The starting design was a helical minibinder of 67 residues, set against a CYTH domain-containing protein from Vibrio.

Target sequence: MKTEIEIERKWLVRPTDEFFKMLESADCIESISQDYLYGDKMLSSRIRVINGVEAVLTIKESTDMVEKCEEKHFPISLDSALNHLKSSCKTINKKRYHVKWADGFVIHFDVFSGYLSGHITAEIEKLPLEKSIEFPCCFDREVTKEAWAKNVNLFDSHSKGLIPRLTA

Starting binder: GEEEEEEEKEIFLKMQKYGKKNGVDLKYVRQIYPIFKKFGIPPENWMEIFEIFLKYIKRKRKKAKDQ

Modelled complex:
Amino acid sequence: MKTEIEIERKWLVRPTDEFFKMLESADCIESISQDYLYGDKMLSSRIRVINGVEAVLTIKESTDMVEKCEEKHFPISLDSALNHLKSSCKTINKKRYHVKWADGFVIHFDVFSGYLSGHITAEIEKLPLEKSIEFPCCFDREVTKEAWAKNVNLFDSHSKGLIPRLTA
Amino acid sequence: GEEEEEEEKEIFLKMQKYGKKNGVDLKYVRQIYPIFKKFGIPPENWMEIFEIFLKYIKRKRKKAKDQ
């Protein structure tokens, strides 16, 4: 029944001098505004506006493995997405920096703002679970399997005081 | 316009038939349809999204039985 399984791993990030230097080397920077319309352990849906111009509905379906999910993306009305995002107190705002790393991997550094200000994560797609590479020194604890760290849960995690703001 | 509304109505009826064939209550079609309209989801994508929703419902029913 599954089409493609995407593996996505996530770390907390320390705002060290190395981290900021890596951000300067980013190939691409995206401003992202997003909100989840529905979410439980088996399925979530979110809308996202990228750079103020592209609006997408994403549906994620869980697999038997927590680090793997099926994602599908559908274009939506920009005006409707923007209107929703402005009105929701749960809207997540972040800048995503695309930074090339070893062996052709790309790091997505997410620098959050708004009610998540001070929160920073790194994600690497298609890096198999248990595979170890030389990670940047600014990478802190891996949170791939931690429910509080999932974007769908961040508003609730914020409300419970669970969102880390690491120091250098 | 009226031509676009007729096309959407045809797809809506197709979703109802598909849901009934799969043993899913009509209420789920009525729940998802306003979301399609609100966010301007292209009609050609409605059936695919609905099928994802049906798969989700079936998984939820199975999980409830297994506890």
């Amino acid at each position: 029944m599954k089409t493609e399984i995407e593996i996505e791993r996530k770390w907390l990030v320390r705002p060290t001098d190395e981290f900021f230097k890596m951000l300067e080397s980013a190939d691409c920077i995206e401003s992202i505004s997003q909100d989840y319309l529905y979410g439980d352990k088996m399925l979530s849906s979110r809308i996202r506006v990228i750079n103020g111009v592209e609006a997408v509905l994403t549906i994620k379906e869980s697999t038997d493995m927590v680090e793997k999910c099926e994602e599908k993306h559908f274009p939506i009305s920009l005006d409707s997405a923007l209107n929703h995002l402005k009105s929701s107190c749960k809207t997540i705002n972040k800048k995503r920096y695309h930074v090339k790393w070893a062996d052709g991997f790309v790091i997505h550094f997410d620098v959050f703002s708004g009610y998540l200000s001070g929160h920073i994560t790194a994600e690497i797609e298609k890096l198999p679970l248990e595979k170890s590479i030389e990670f940047p020194c600014c990478f802190d604890r891996e949170v791939t399997k931690e429910a509080w760290a999932k974007n769908v849960n961040l508003f609730d995690s914020h409300s419970k005081g669970l969102i880390p703001r690491l120091t250098a | 316009g009226e031509e676009e509304e007729e096309e959407e109505k045809e797809i809506f009826l197709k979703m109802q038939k598909y849901g009934k064939k799969n043993g899913v209550d009509l209420k789920y079609v009525r729940q998802i349809y306003p979301i399609f309209k609100k966010f301007g989801i292209p009609p050609e994508n409605w059936m695919e999204i609905f099928e994802i929703f049906l798969k989700y419902i079936k998984r939820k029913r199975k999980k409830a039985k297994d506890q």

All structures and binding changes described here were computed, and none was measured.

The binder met the target through its second and third helices and the loop between them. Binder F39 sat among target L37, I47, I76, S80 and H84, with a backbone hydrogen bond to S77. Binder N45, E48, I49 and I52 gathered around target F74, on a strand. Farther along helix 3, binder Y56 and K60 met target D40, and binder K55 paired with target E61 and E70.

Each variant was made from the best design so far, called the template. Its mutations were carried forward only if predicted binding improved.

## Variant 1: I41A+N45H

Binder I41, in the loop, rested on target I76, and binder N45, in helix 3, on target F74. With I41A+N45H in place, the binder appeared to fall far short of the template in predicted binding. No reliable bound arrangement emerged. Alanine may have left too little hydrophobic bulk in the loop, but this pair alone could not assign the blame.

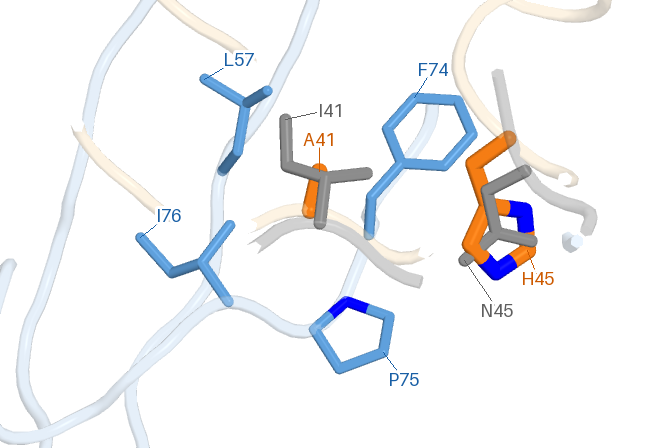
Binder I41A+N45H near target L57, F74, P75 and I76, with old side chains gray, new ones orange and target residues blue. In every panel, a dashed line is a polar contact in that particular model; only those that persist from model to model count as bonds in the text.

## Variant 2: P42L+N45L

The binder's loop residue P42 lay against target P75, and its N45 against target F74. These substitutions produced unaltered binding in the model. Binder L42 made no lasting contact, L45 shifted to target M1, and I49 left target I59. Neither original side chain seemed essential.

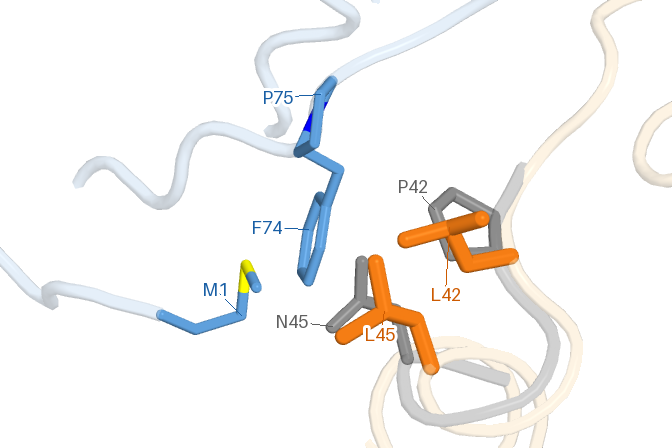
Binder P42L+N45L with target M1, F74 and P75.

## Variant 3: I41F+E48R+K63A

Binder I41 touched target I76, while in helix 3, E48 touched target K72 and F74, and K63 touched target M42. The variant was predicted to bind far less strongly than the template, and could not be placed on the target with confidence. Phenylalanine may have crowded the loop, or arginine may have been repelled by target K72; the effects were not separated.

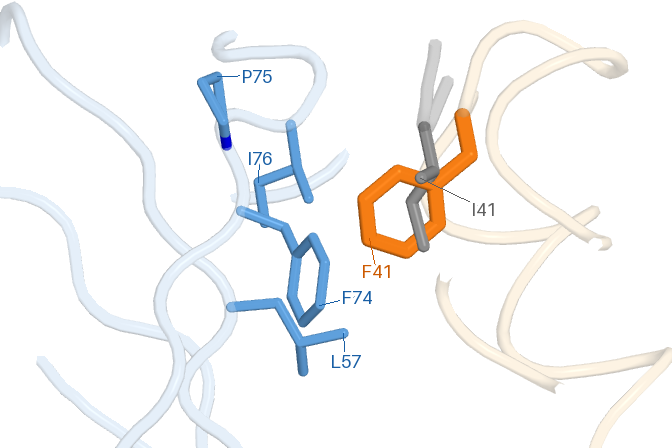
Binder I41F with target L57, F74, P75 and I76.

## Variant 4: E6R+K55R

Binder E6, in helix 1, lay outside the interface, whereas K55 formed salt bridges with target E61 and E70. With E6R+K55R, the binder appeared to match the template in modelled binding. Binder R55 kept the bridge to target E61 but approached the like-charged K72, and binder I52 slipped off target F74. Retaining a positive charge beside the glutamate may have been enough.

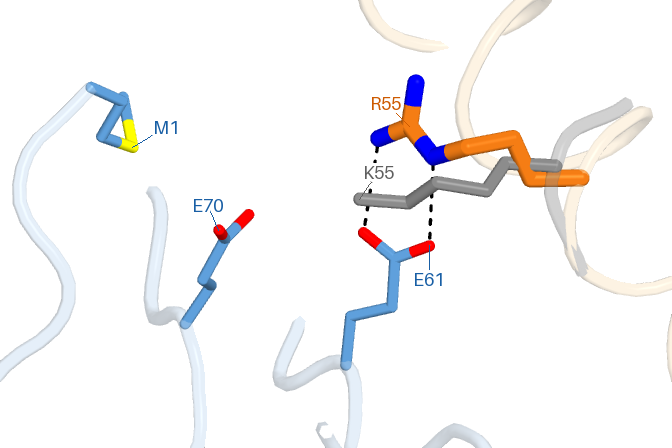
Binder K55R with target M1, E61 and E70.

## Variant 5: F39Y+I49N

Binder F39, at the end of helix 2, occupied the pocket around target L37, I47 and I76, and binder I49 covered target I59 and F74. The pair produced much weaker predicted binding, with no dependable model of the complex. Both mutations put polar groups on largely hydrophobic surfaces, where shedding water without finding a hydrogen-bond partner is costly. Either could have been responsible.

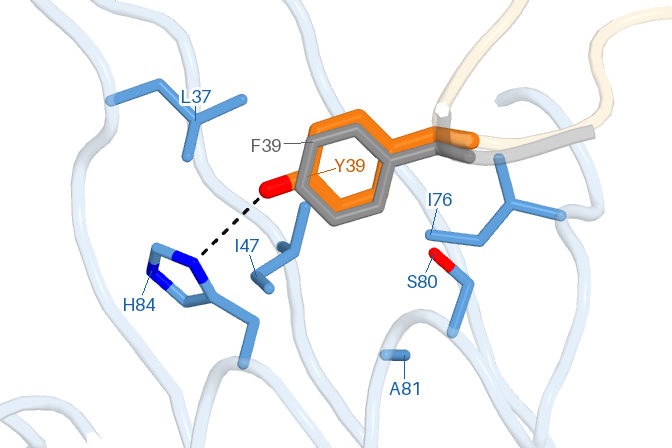
Binder F39Y with target L37, I47, I76, S80, A81 and H84.

## Variant 6: P34A+K38Y+Y56H

In helix 2, binder P34 had no regular contact, and K38 made only a backbone hydrogen bond to target S80. Binder Y56 hydrogen-bonded to target Y38 and D40 and lay against both, as well as M42 and L43. This variant was predicted to bind more strongly than the template, and replaced it.

The binder's new Y38 kept the backbone bond, laid its ring on target S80 and hydrogen-bonded to target N83. Binder H56 preserved the hydrogen bonds of the old tyrosine with a smaller ring. Binder I41 also reached target L57 and binder F53 reached target L43, although I52 lost target F74. The added packing may have helped, as may alanine's greater suitability for a helix, but no mutation was tested alone.

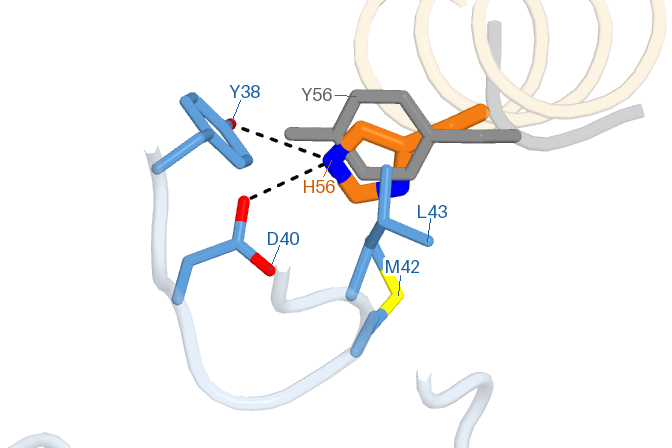
Binder Y56H with target Y38, D40, M42 and L43.

## Variant 7: N45H+E48I

In the new template, binder N45 touched target F74, and binder E48 touched target M1 and F74. With both replaced, the binder appeared to equal the template in predicted binding. Binder H45 covered target M1 and F74, while I48 made no persistent contact, suggesting that the glutamate was dispensable. The tolerance of histidine also pointed toward I41A as the trouble in variant 1, though the template differed.

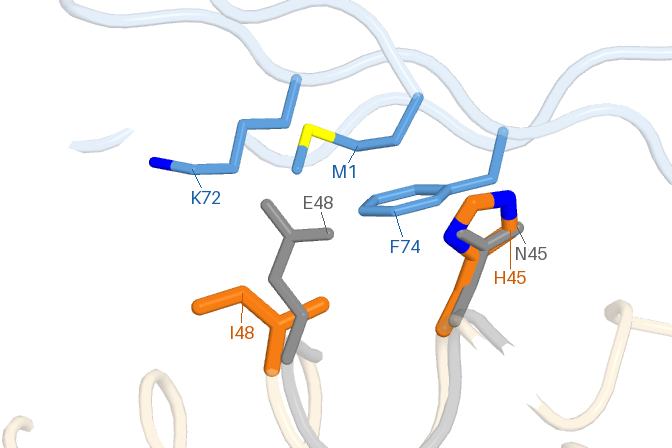
Binder N45H+E48I with target M1, K72 and F74.

## Variant 8: E7A+N45H

Binder E7, in helix 1, had no target partner, and N45 leaned on target F74. The mutations left computed binding essentially unaltered. Binder A7 stayed clear of the target, and H45 took over the contact with target F74, apparently serving no better than the amide.

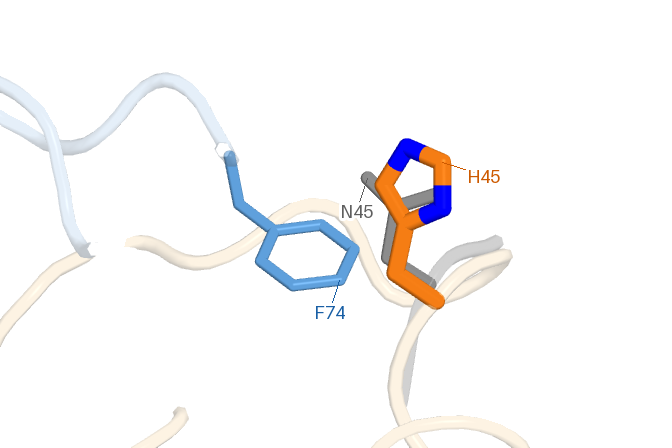
Binder N45H with target F74.

## Variant 9: H56Q+R59F

Binder H56 hydrogen-bonded to target Y38 and D40 and nestled against target Y38, M42 and L43. One turn along, binder R59 also touched target M42. The variant was expected to bind far less strongly than the template.

Binder Q56 held on to target D40 and L43 but lost Y38 and M42, and binder F59 found no stable partner. The salt bridge from binder K60 to target D40 disappeared, as did the contact of binder E48 with target F74. A flexible amide probably could not fill the space as a polar ring had, though losing the arginine may also have mattered.

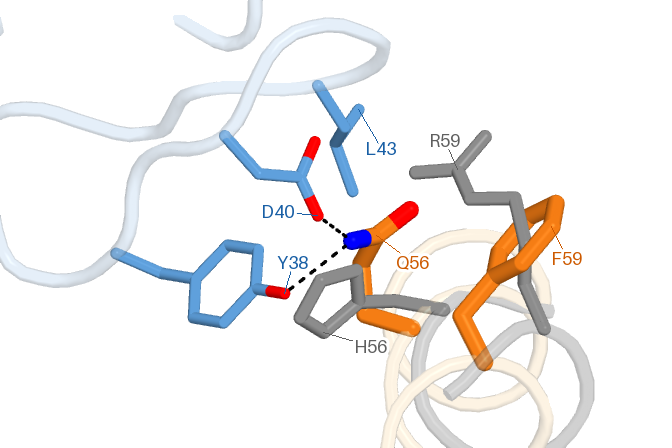
Binder H56Q+R59F with target Y38, D40 and L43, the old binder laid onto the new pose.

## Variant 10: G23E+N45H+D66G

Binder G23, in a loop, and D66, near the C-terminus, did not engage the target, while N45 met target F74. With these three mutations, the binder appeared level with the template in predicted binding. Binder H45 again rested on target F74, and the other two positions stayed out of contact, which probably explained why moving a negative charge mattered little.

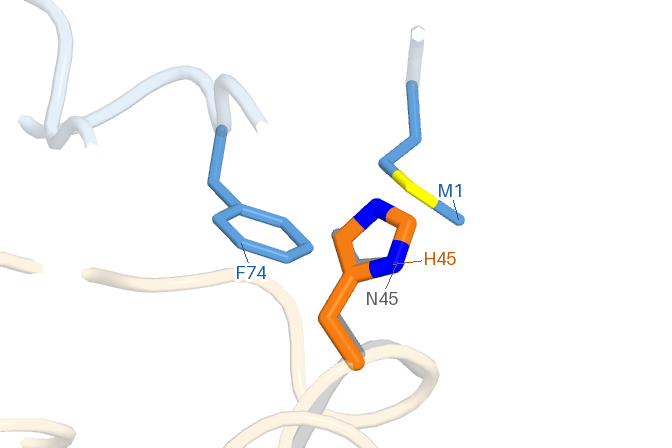
Binder N45H with target M1 and F74.

## Variant 11: I35V+I52P

Binder I35, in helix 2, grazed target L37, and I52, midway along helix 3, lay across target I59, E61 and K72. The pair produced weaker binding in the model. Binder V35 still brushed target L37, but P52 retained only target E61, and new contacts from binder F53 to target S45 and I59 did not make up the difference. Proline was the likelier cause, since it offers less reach and lacks the backbone NH that a helix needs.

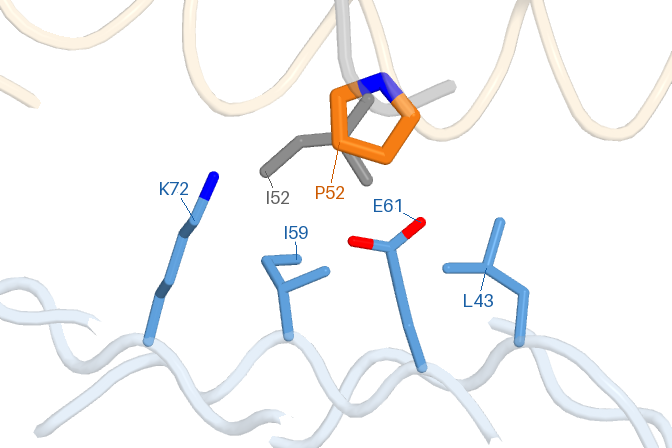
Binder I52P with target L43, I59, E61 and K72.

## Variant 12: Y38F+K60Q

The binder's Y38 lay on target S80 and hydrogen-bonded to target N83. Its K60 formed a salt bridge with target D40 and a hydrogen bond with the target's own Y38. The variant was predicted to bind about as strongly as the template. Binder F38 kept the packing and backbone bond at target S80 but lost N83, and binder Q60 only skimmed target D40. The lost polar links seemed to be worth little, perhaps because water competed for them.

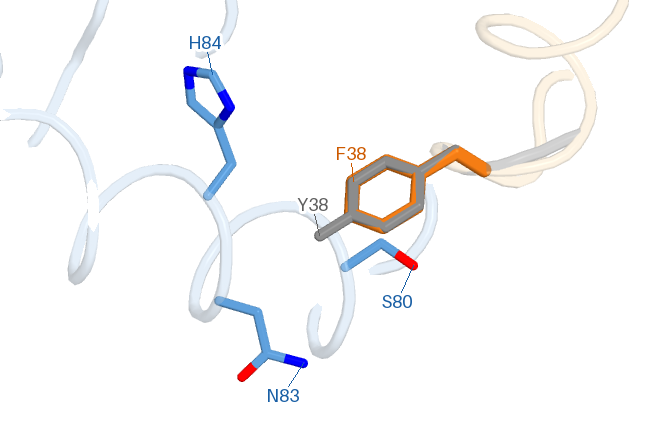
Binder Y38F with target S80, N83 and H84.

## Variant 13: N45H+K55R

Binder N45 touched target F74, and K55 paired with target E61. With N45H+K55R, the binder appeared to keep pace with the template in computed binding. Both interactions survived, although binder R55 again came close to the positive K72 of the target. Each replacement seemed simply to do its predecessor's job.

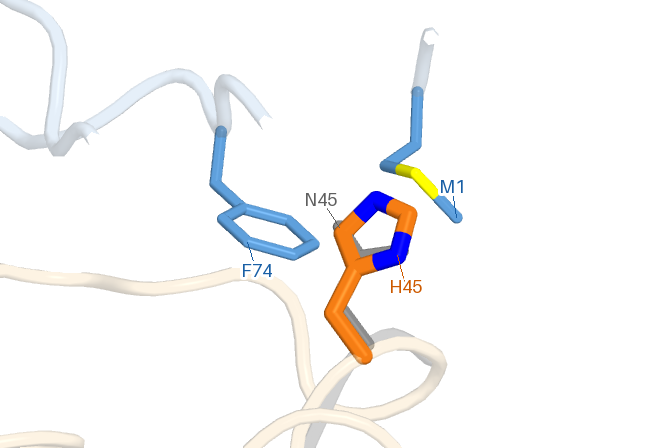
Binder N45H with target M1 and F74.

## Variant 14: F39M+I52V

Binder F39 was surrounded by target L37, I47, I76, S80, A81 and H84, and binder I52 spanned target I59, E61 and K72. These mutations produced far weaker predicted binding.

Binder M39 kept the backbone bond to target S77 but packed only against I47 and A81, and binder V52 no longer reached target I59. Nearby, binder Y38 lost its side-chain hold on target S80 and N83, and binder I41 left target L57, although binder G40 gained a backbone bond to target S77. Both replacements were hydrophobic, so shape probably mattered: methionine lacks phenylalanine's broad face, and valine is shorter than isoleucine. Their separate shares remained unknown.

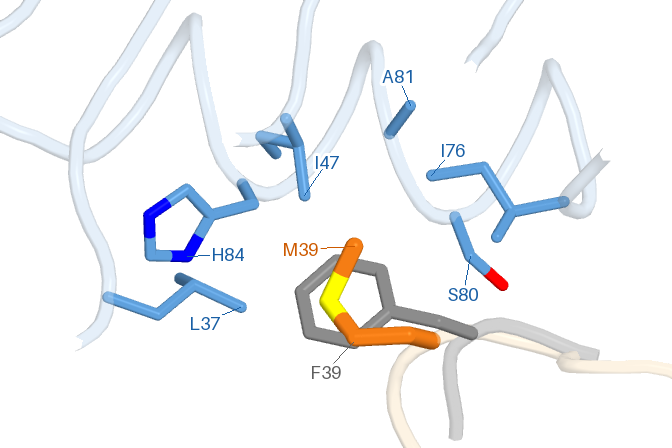
Binder F39M with target L37, I47, I76, S80, A81 and H84.

## Variant 15: Q16K+G19A+N45H

Binder Q16 and G19, in helix 1, made no sustained contact, and N45 lay on target F74. The variant's modelled binding was about as strong as the template's. Binder K16 and A19 remained off the interface, and H45 stayed on target F74. Binder I52 lost target I59, so that contact alone was probably not decisive.

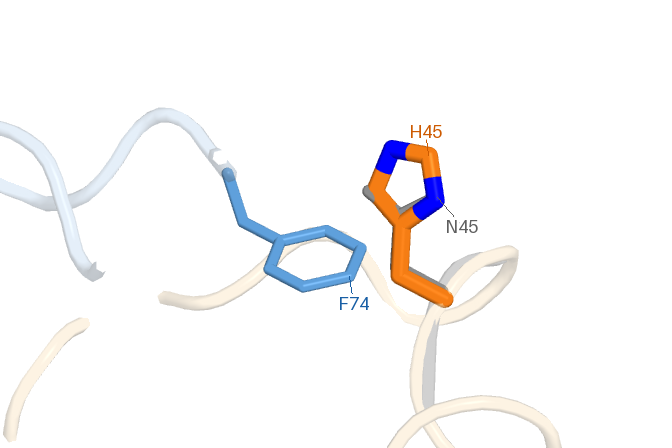
Binder N45H with target F74.

## Variant 16: F12Y+K14Q+F53V

Binder F12 and K14, in helix 1, had no target partners, while F53, in helix 3, pressed on target L43. With all three changed, the binder appeared to match the template in predicted binding. None of the new side chains held a contact, suggesting that the ring at binder position 53 was optional in this template.

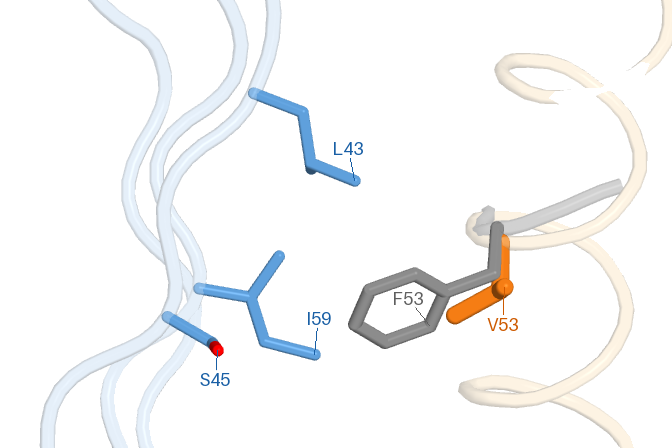
Binder F53V with target L43, S45 and I59.

## Variant 17: I41V+L54V

Binder I41 rested on target L57, and L54, in helix 3, did not engage the target. The pair produced tighter predicted binding, and this variant became the template.

Binder V41 lightly touched target L57, P75 and I76, V54 remained out of contact, and binder F53 now reached target I59. A slightly smaller branched residue in the loop may have let helix 3 settle closer, where alanine had perhaps been too small and phenylalanine too large. The contacts did not fully explain the gain, however, and L54V could have contributed from within the binder.

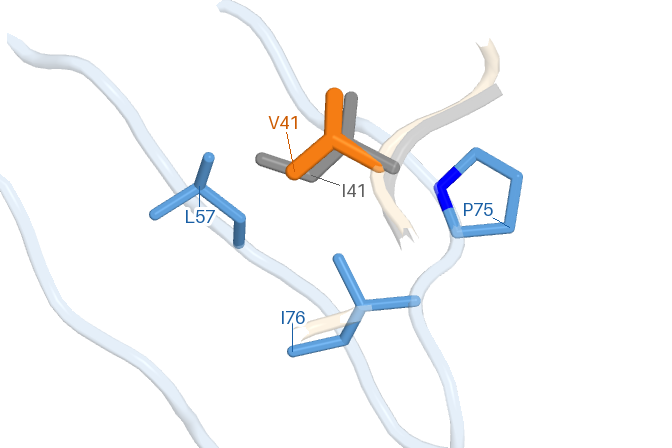
Binder I41V with target L57, P75 and I76.

## Variant 18: E3A+E48I

Binder E3, near the N-terminus, lay outside the interface, and E48 touched target K72 and F74. The variant was predicted to bind about as strongly as the template. Binder A3 made no contact, and I48 kept target F74 while losing K72, again suggesting that this position did not need a negative charge.

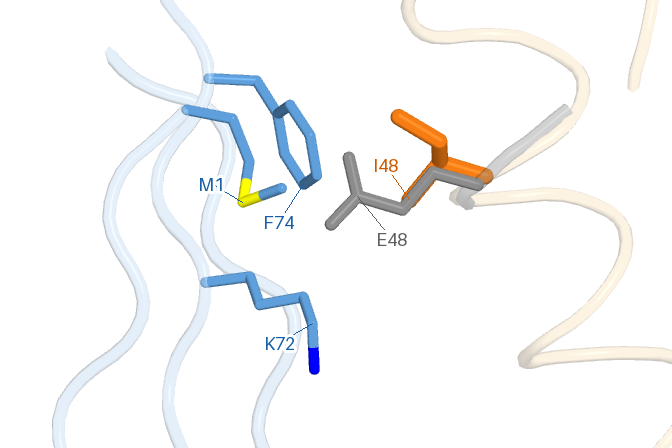
Binder E48I with target M1, K72 and F74.

## The final design

The best design overall was variant 17, carrying P34A+K38Y+I41V+L54V+Y56H. It was predicted to bind better than the starting design, and its interface was modelled with confidence.

Final binder: GEEEEEEEKEIFLKMQKYGKKNGVDLKYVRQIYAIFKYFGVPPENWMEIFEIFVKHIKRKRKKAKDQ

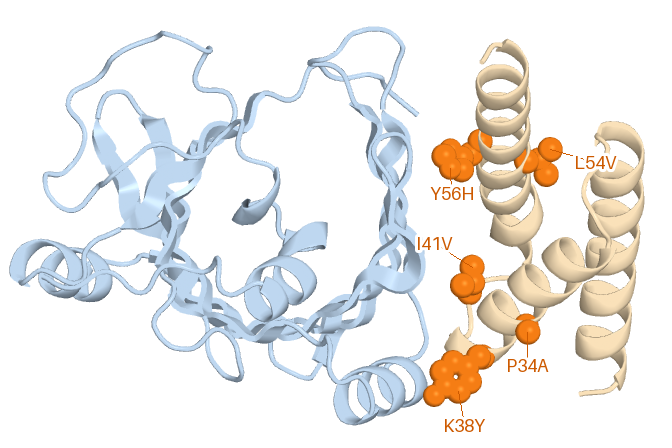
The whole final complex, with the target pale blue, the binder pale orange and side chains that differ from the start shown as orange spheres.

## What the target wanted

Since mutations always came in groups, the preferences at single positions were inferences. The predictions favored phenylalanine at binder position 39, filling the pocket around target L37, I47 and I76, with tyrosine or phenylalanine at position 38 lying on target S80. They favored a modest branched side chain at binder position 41, with valine in the best design, and isoleucines at 49 and 52 over the strands around target I59. At binder position 56 they favored a ring able to hydrogen-bond to target Y38 and D40 while packing on M42 and L43. Lysine or arginine at binder position 55 suited target E61.

Binder positions 42, 45, 48, 53 and 60 accepted the replacements in variants predicted to bind about equally well, as did the sites tried in helix 1. The predictions argued against polar groups at binder positions 39 and 49, methionine at 39 combined with valine at 52, alanine or phenylalanine at 41, proline within helix 3, and giving up the ring at 56 together with the arginine at 59.